User: What surface does this 81-residue minibinder cover on Tum1, the probable 3-mercaptopyruvate sulfurtransferase of Schizosaccharomyces pombe?

Target: MFSVGKKISFILPIKGVLQKLKDNAQKTVLLDATWYLPTDTKNGKKEYLESRLPGAQYFDIDEAKDHKNPLPHMLPPADEFASYVGKLGIDRNTNVIIYDRKGFFSSPRVFWTFKVFGHEHVFLFPNAFNAWKTEGLELETGEPRTPKPVVYEGAKLNKDLVASFDDIVKVIESPDAAGVHIVDARAHERFLGNVPESRPGLASGHIPTSINIPFTETTAAGITAPKPEEDLEKVFSSHGLTDKSVPIITSCGSGVTASVLFAALKECGFKDVRVYDESWSGYGKRANEDSSLLATGP

Starting binder: DLTEVWKYIIMAYWLFELAREYLEEGKYDRALQLVNLALKYAHRAHELSKKYGHTDLAEEAKRMIEEIEKLRQEIEDAMQS

Structure prediction before any mutation:
């Protein structure tokens, strides 16, 4: 006897994207979620204004945030999320397909953001520009359209998808009783504490009890696309992640690459995955001031 | 095959709707560029449908061409106002 039902993937190849664009019963919006570090000379919004998948709107991770919090990219309040996406022409029943120019880098962060606020019809399109070109389809250039605003109803933060600093502290204070894996998406040398952090005032190291899976272990062709599900399962099992029911909290520098791990884990059927939204940007400052919060080495 | 025809039909429709939105915004040069691309894809779908013997799809593509040409004329008329 086999188990019931195949899972439905939220990661769409171009054929799946085209099928969503065909659906007359349900509106589809393409989102460009391209994002670069503040120190990068590239700018995602500037690139979006130059070219995009036809009809795409821009989701600005640095604008759709908690403006009262000095930490980078913190989730906005639910009503501000609703207002933001409503201005992009997105209501609760809209199919939202998210891509980024790097392939599979910042789009998972936006995917996670939609999931956190209860949006069910959200999908990822990795390697979008290359797939579009390979199919002989043209990009849109020039000034983008202005969508007609709609009302987004029912945005509510789902605490089951978000971890707080207090959640992290509970895990490290009683690791056996918590039964939670904390997974760090950062580069290995940052996890070990062997290199300084680029932001000032942050400790070098990692959250005690955490394991390191640099997010690039889950991607193919650099950061162009996620690995196939079979290979993702091998990556996770090689790090001791085999029980799909065990709670997982992902972390990184600022919550962007932790969301790549979130998407990869969910694709593999892990049932309880949260993103630690503060990530090292918040935690590392506290750990610099309190050595009981800091681990280094393997 | 059917996948190639289907791709161009979907994109022609998608671009046609975008061109209408640009026309409503008064962005006539953008609307014209998109409606011309929609027309290109609709013609490609029509040609491939005929080549592959998909008579019903060829008639659908022909109807799309007619609708797209009507929109292009509306855009051109608005540009000359």
């Amino acid at each position: 006897m086999f188990s019931v039902g195949k899972k439905i993937s939220f990661i769409l190849p171009i054929k799946g994207v085209l099928q969503k664009l065909k659906d007359n019963a349900q509106k589809t919006v393409l989102l460009d979620a391209t994002w670069y570090l503040p120190t990068d000379t590239k700018n995602g919004k500037k690139e979006y204004l130059e070219s995009r998948l036809p009809g795409a709107q821009y989701f600005d991770i640095d604008e759709a945030k908690d403006h009262k919090n000095p930490l980078p990219h913190m989730l906005p309040p639910a009503d501000e999320f609703a207002s933001y996406v409503g201005k992009l022409g997105i209501d609760r029943n809209t199919n939202v397909i998210i891509y980024d120019r790097k392939g599979f880098f910042s789009s998972p962060r936006v995917f996670w953001t939609f999931k956190v606020f209860g949006h069910e019809h959200v999908f990822l399109f990795p390697n979008a520009f290359n797939a579009w070109k390979t199919e002989g389809l043209e990009l849109e250039t020039g000034e983008p359209r202005t969508p007609k605003p709609v009302v987004y109803e029912g945005a509510k933060l789902n605490k089951d998808l978000v971890a707080s600093f207090d959640d992290i502290v509970k895990v490290i204070e009683s690791p056996d009783a918590a039964g939670v894996h904390i997974v760090d998406a950062r580069a290995h040398e940052r996890f070990l504490g062997n290199v300084p952090e680029s932001r000032p005032g942050l400790a070098s190291g990692h959250i005690p009890t955490s394991i390191n899976i640099p997010f690039t272990e889950t991607t193919a062709a650099g950061i162009t696309a996620p690995k196939p599900e079979e290979d993702l399962e091998k990556v996770f099992s090689s790090h001791g992640l085999t029980d799909k029911s065990v709670p997982i909290i992902t972390s990184c520098g600022s919550g962007v690459t932790a969301s790549v791990l979130f998407a990869a884990l969910k694709e593999c059927g892990f049932k309880d995955v949260r993103v630690y939204d503060e990530s090292w940007s918040g935690y590392g400052k506290r750990a610099n001031e309190d050595s009981s919060l800091l681990a280094t080495g393997p | 095959d059917l996948t190639e025809v289907w791709k161009y039909i979907i994109m022609a429709y998608w671009l046609f709707e975008l061109a209408r939105e640009y026309l409503e915004e008064g962005k006539y040069d953008r609307a014209l560029q998109l409606v011309n691309l929609a027309l290109k894809y609709a013609h490609r779908a029509h040609e491939l449908s005929k080549k592959y013997g998909h008579t019903d799809l060829a008639e659908e593509a022909k109807r799309m061409i007619e609708e797209i040409e009507k929109l292009r004329q509306e855009i051109e008329d608005a540009m000359q106002s």

Expert: It covers a hydrophobic patch around target Leu18, Leu21, Pro54, Trp132 and Leu137, plus a charge-rich loop from Glu138 to Lys148. The binder's first helix spans both, and its second lies along the loop. All structures and binding effects here are computed and would need experiments to confirm them.

User: Is the p.Trp6Ser mutant a stronger binder?

Expert: No, it's predicted to be weaker. Binder Trp6, in the first helix, rests against target Lys22. With little serine there, no reliable binding pose emerges.

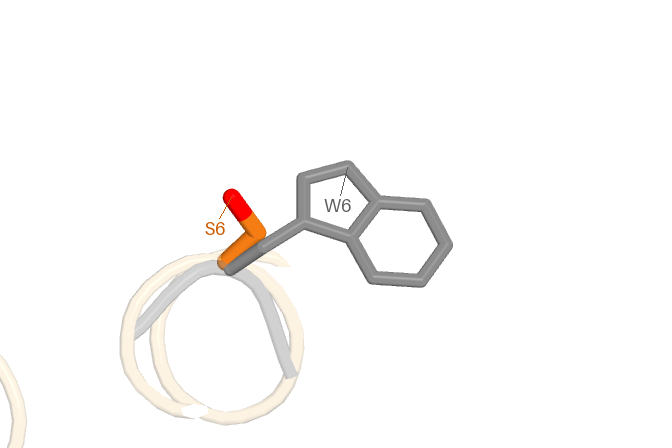
The p.Trp6Ser site, old binder overlaid on the new pose, with the old side chain gray and the new orange; target residues, blue in close-ups, are out of range. In every panel, a dashed line is a polar contact in that particular model; the text follows the consensus of the predictions, so the two can differ.

User: Would p.Trp6Tyr hurt how this binder sticks?

Expert: No, likely no real effect. Tyrosine loses the contact with target Lys22, so ring bulk may matter more than that interaction. Trp6 stays.

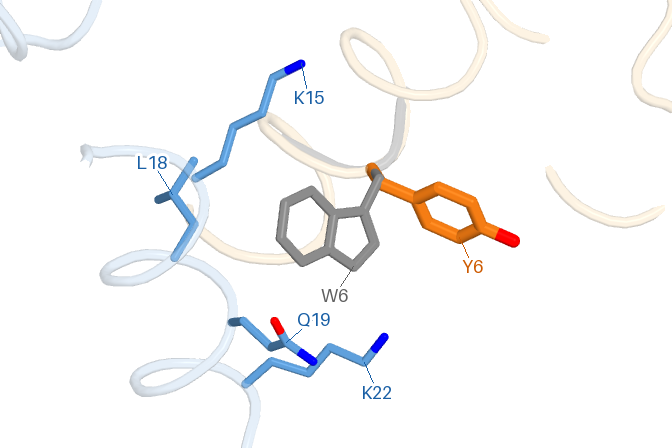
The p.Trp6Tyr change with target Lys15, Leu18, Gln19 and Lys22.

User: Does p.Trp6Glu + p.Met11Leu give the target a stronger partner?

Expert: No, a weaker one is predicted. Binder Met11, in the first helix, nestles among target Leu18, Trp132 and Leu137. The mutant has no dependable pose, and either change could be responsible.

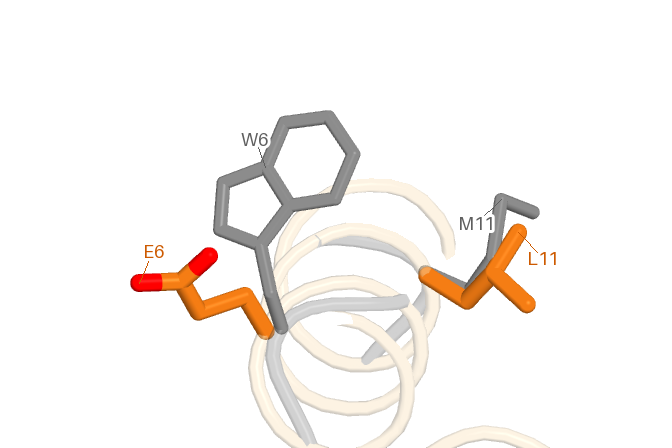
Overlay of p.Trp6Glu + p.Met11Leu, with no target residue in range.

User: Is p.Trp6Glu + p.Met11Tyr a stronger binder?

Expert: Yes, stronger by prediction, and it becomes the working design. Binder Tyr11 touches target Pro54, Trp132 and Leu137 and hydrogen-bonds to the Glu138 backbone, while binder Glu6 finds no steady partner. The previous mutant also has Glu6, so tyrosine appears to suit this patch better than leucine, perhaps through its longer reach.

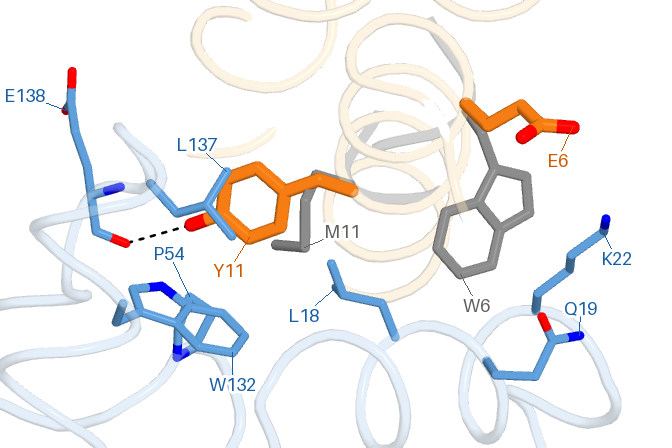
The p.Trp6Glu + p.Met11Tyr changes with target Lys22, Pro54, Trp132, Leu137 and Glu138.

User: Would p.Ile10Met + p.Tyr11Met hurt binding?

Expert: Yes, it's predicted to hurt badly, leaving no trustworthy pose. Binder Ile10 sits against target Leu18 and Lys22. Since the starting design accommodates Met11, suspicion falls on replacing branched isoleucine with flexible methionine, though that change isn't isolated.

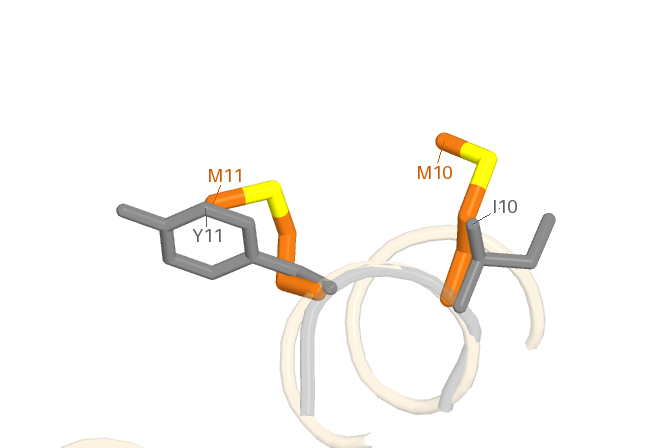
Overlay of p.Ile10Met + p.Tyr11Met, with no target residue in range.

User: Could you check whether p.Ile10Met + p.Lys27Trp + p.Leu34Asn makes a stronger partner?

Expert: A far weaker one is predicted, with no settled pose. Tryptophan cannot keep the salt bridge from binder loop residue Lys27 to target Glu143, and binder Leu34, which grazes target Glu140, turns polar. Met10 is again a suspect, but the effects can't be separated.

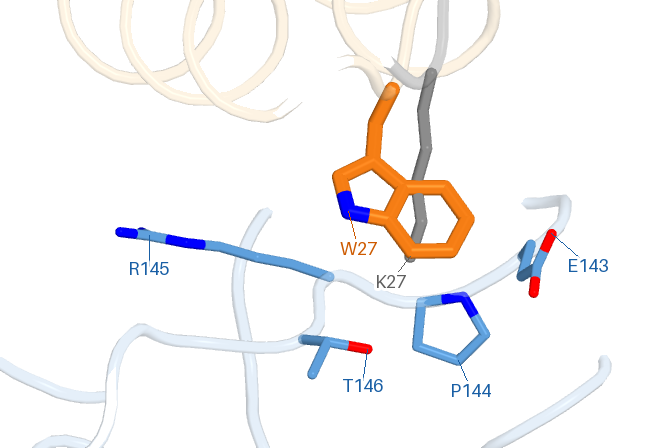
The p.Lys27Trp change with target Glu143 through Thr146.

User: Is p.Lys7Met a stronger binder?

Expert: No, it's modelled as weaker. Methionine at this first-helix position still touches target Leu18 and Glu135 but loses the salt bridge to Glu135, suggesting that the positive charge matters.

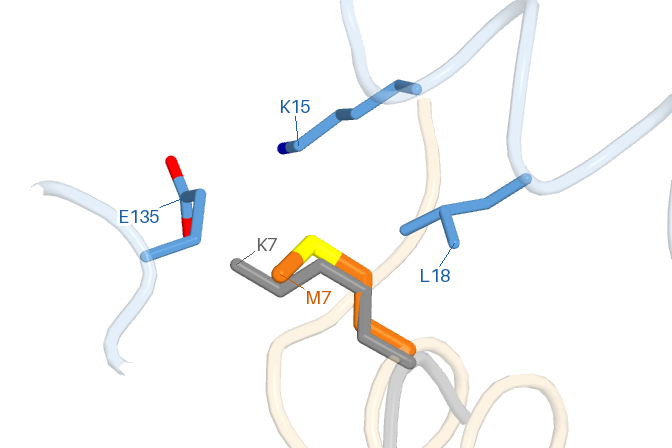
The p.Lys7Met change with target Lys15, Leu18 and Glu135.

User: Would p.Thr3Glu + p.Leu34Met hurt?

Expert: No, it's expected to help a lot, actually, and both changes enter the working design. Near the binder's N-terminus, Glu3 replaces an unengaged threonine and takes over from Asp1 in pairing with target Lys15. In the second helix, Met34 lies against target Glu140, which leucine only brushes. Either could supply the gain.

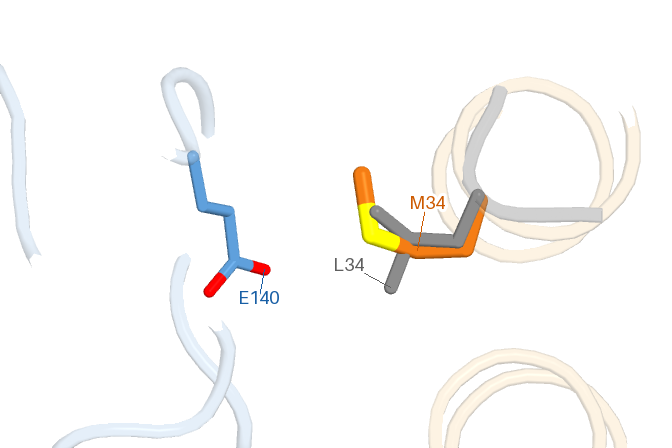
The p.Leu34Met change with target Glu140.

User: Does p.Trp14Ile + p.Leu18Trp + p.Tyr41Asn give the target a stronger partner?

Expert: No, a much weaker one by prediction, without a credible pose. Binder Trp14 hydrogen-bonds to the target backbone at Pro54, and binder Tyr41 does so at Gly136 and Glu138. Both rings go, while enlarging binder Leu18 may crowd target Pro54 and Gly55.

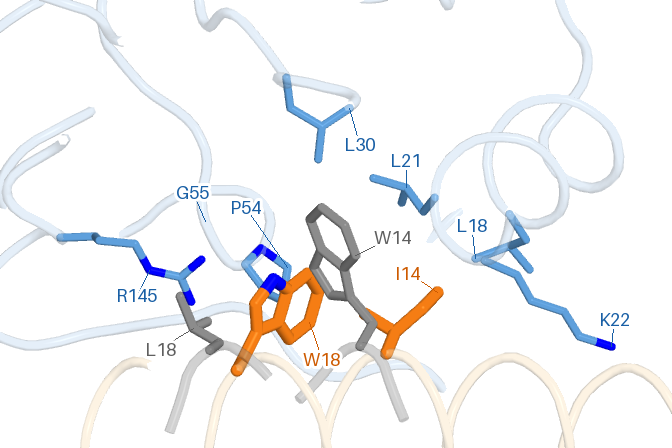
The p.Trp14Ile + p.Leu18Trp changes with target Leu21, Pro54, Gly55 and Arg145.

User: Is p.Glu3Thr + p.Tyr11Met + p.Tyr13Leu + p.Met34Leu a stronger binder?

Expert: Yes, it's computed to be stronger and becomes the working design. Binder Met11 regains target Leu18, binder Ile10 reaches target Leu21, and binder Leu13 skims target Asn24. Yet the binder gives up Glu3's salt bridge and Tyr11's hydrogen bonds, so the contacts don't fully explain the gain.

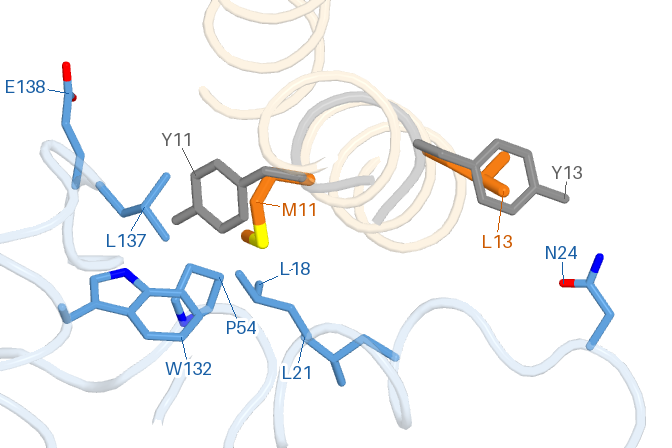
The p.Tyr11Met + p.Tyr13Leu changes with target Leu18, Asn24, Trp132 and Leu137.

User: Would p.Leu13Tyr + p.Leu37Arg hurt how it sticks?

Expert: Yes, it's predicted to hurt. In the binder's second helix, Arg37 keeps leucine's contact with target Glu138, adding a salt bridge to it and a hydrogen bond to the Leu139 backbone. Binder Tyr13 has no stable contact, and binder Lys7 slips off target Leu137. These contacts leave the setback largely unexplained.

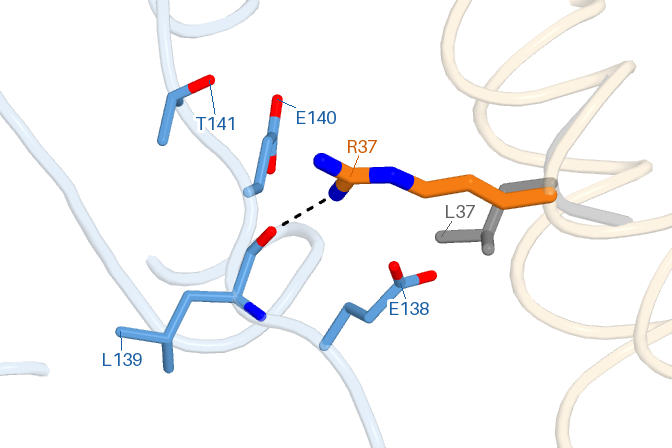
The p.Leu37Arg change with target Glu138 through Thr141.

User: Does p.Tyr8His + p.Glu25Ser + p.Arg30His + p.Gln33Tyr + p.Tyr41Leu make a stronger partner than the working design?

Expert: No, a far weaker one is expected, and its placement is uncertain. Binder Tyr8 and Gln33 make only glancing contact, but Glu25, Arg30 and Tyr41 hold the target loop at Thr146, Gly142 and Glu138, respectively. Replacing them together plausibly loosens that grip.

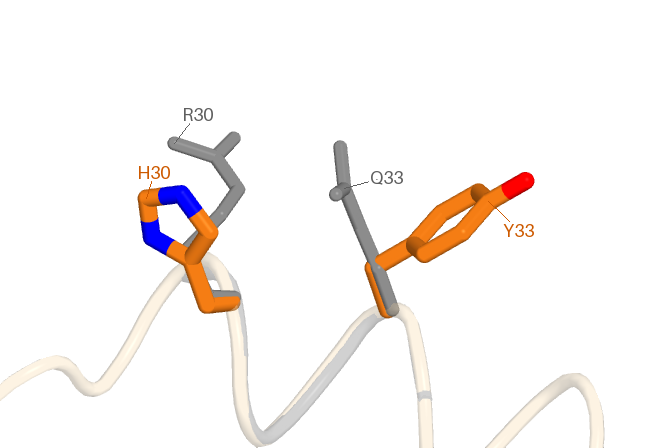
Overlay of p.Arg30His + p.Gln33Tyr, with no target residue in range.

User: Is p.Leu13Tyr + p.Glu17Leu + p.Leu34Met + p.Met64Leu + p.Arg72Leu a stronger binder?

Expert: Yes, stronger in the model, and all five join the working design. Binder Tyr13 now meets target Ala25, and binder Leu17 brushes target Ala25 and Gln26, perhaps extending the nonpolar face. Binder Met34 settles against target Glu140, and binder Glu6 pairs with target Lys22. The third-helix leucines, 64 and 72, make no lasting target contact. No single change can claim the credit.

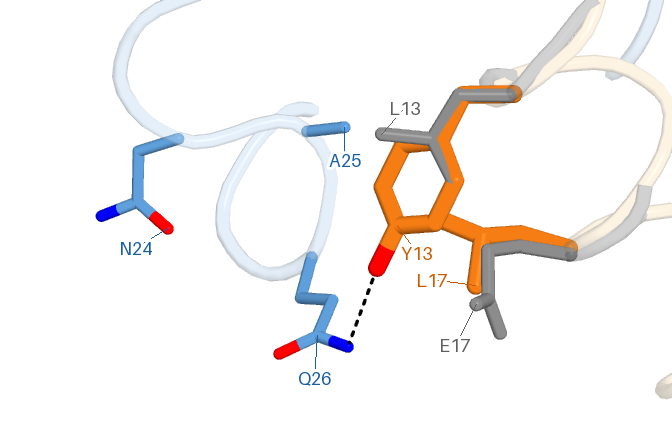
The p.Leu13Tyr + p.Glu17Leu changes with target Asn24, Ala25 and Gln26.

User: Would p.Arg20Glu + p.Gln33Glu hurt?

Expert: No, the prediction shows no real effect. Binder Arg20 has no steady partner and Gln33 only grazes target Thr141, so there seems little to lose. Neither glutamate engages the target, and neither is kept.

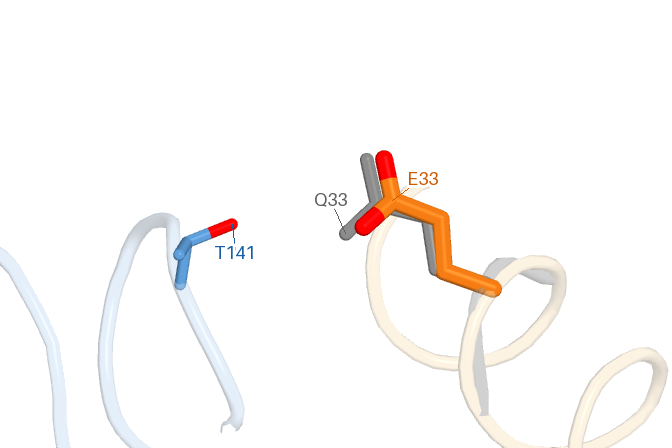
The p.Gln33Glu change with target Thr141.

User: Does p.Leu15Ile + p.Gln33Glu + p.Val35Ile give the target a stronger partner?

Expert: No, an equivalent one is predicted, so the working design stands. Binder Ile15 covers target Pro54 as leucine does, while binder positions 33 and 35 still make little or no contact.

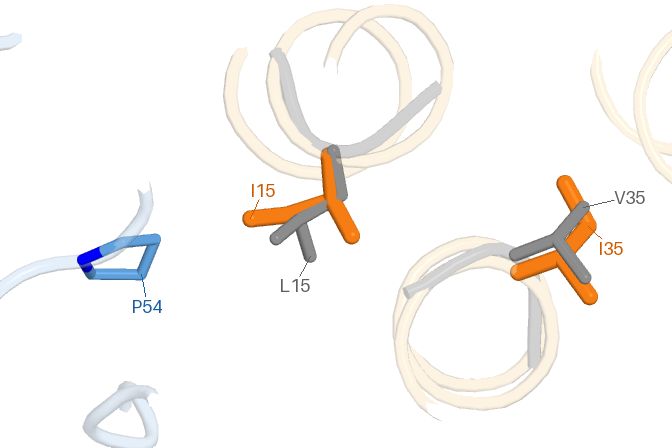
The p.Leu15Ile + p.Val35Ile changes with target Pro54.

User: Is p.Glu6Asp + p.Tyr22Glu a stronger binder?

Expert: No, it's computed to be weaker. Binder Tyr22, late in the first helix, lies against target Glu140, Pro144 and Arg145, hydrogen-bonding to Glu140 and the loop backbone. Glutamate keeps only Arg145, and its new salt bridge probably cannot replace that network. The shorter binder Asp6 also loses target Lys22.

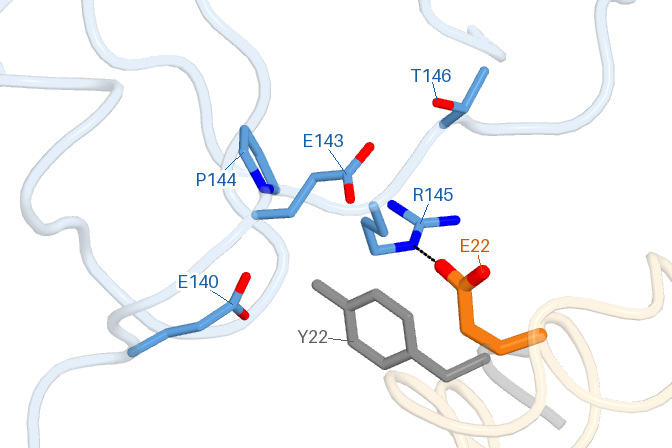
The p.Tyr22Glu change with target Glu140 and Glu143 through Thr146.

User: Would p.Asp1Ser + p.Leu2Pro + p.Thr3Glu hurt binding?

Expert: No, little effect is expected. The salt bridge to target Lys15 moves from binder Asp1 to Glu3, apparently an even trade, and binder Pro2 gives up leucine's contact with target Leu18. These changes aren't carried forward.

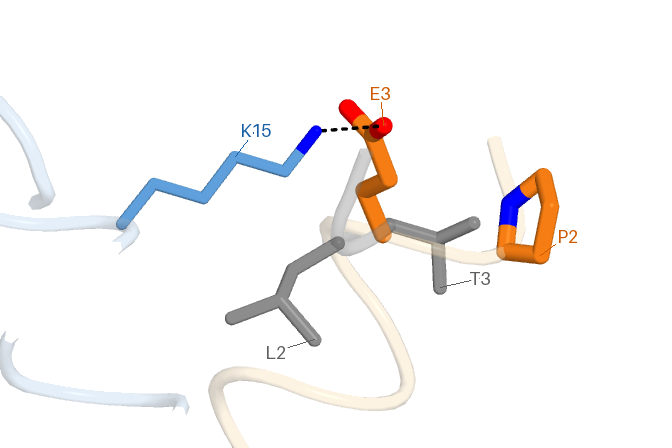
Overlay of p.Leu2Pro + p.Thr3Glu with target Lys15.

User: Which design comes out best overall?

Expert: The one differing from the start by p.Trp6Glu + p.Glu17Leu + p.Leu34Met + p.Met64Leu + p.Arg72Leu. It is predicted to bind far better, with a confidently modelled interface.

Final binder: DLTEVEKYIIMAYWLFLLAREYLEEGKYDRALQMVNLALKYAHRAHELSKKYGHTDLAEEAKRLIEEIEKLLQEIEDAMQS

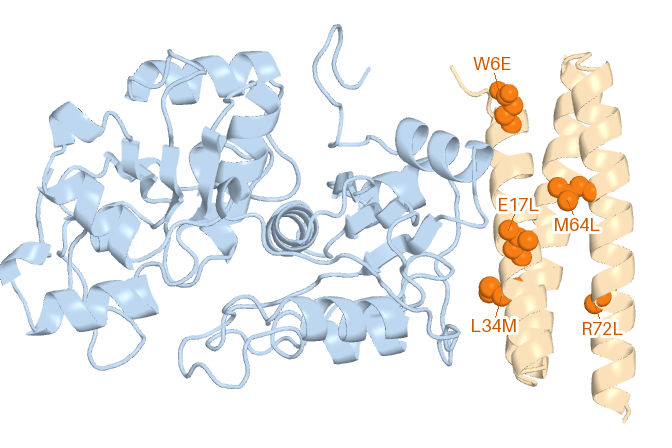
The final complex, target pale blue and binder pale orange, with side chains that differ from the start as orange spheres.

User: What does this target want from a binder?

Expert: The predictions favor a nonpolar first-helix face over the hydrophobic patch: binder Ile10, Trp14 and Leu18, with methionine or tyrosine at 11 and leucine or isoleucine at 15. Along the target loop, they favor binder Tyr22 and Tyr41, rings that both pack and hydrogen-bond, supported by Glu25, Lys27, Arg30 and methionine or leucine at 34. At the rim, they favor binder Lys7 opposite target Glu135, with acidic side chains near target Lys15 and Lys22.

They disfavor serine at binder position 6 and removing Lys7's charge. On the less certain evidence of combined changes, they also argue against Met10, Leu11 or Arg37 in the binder, and against losing its aromatic residues at 14, 22 and 41.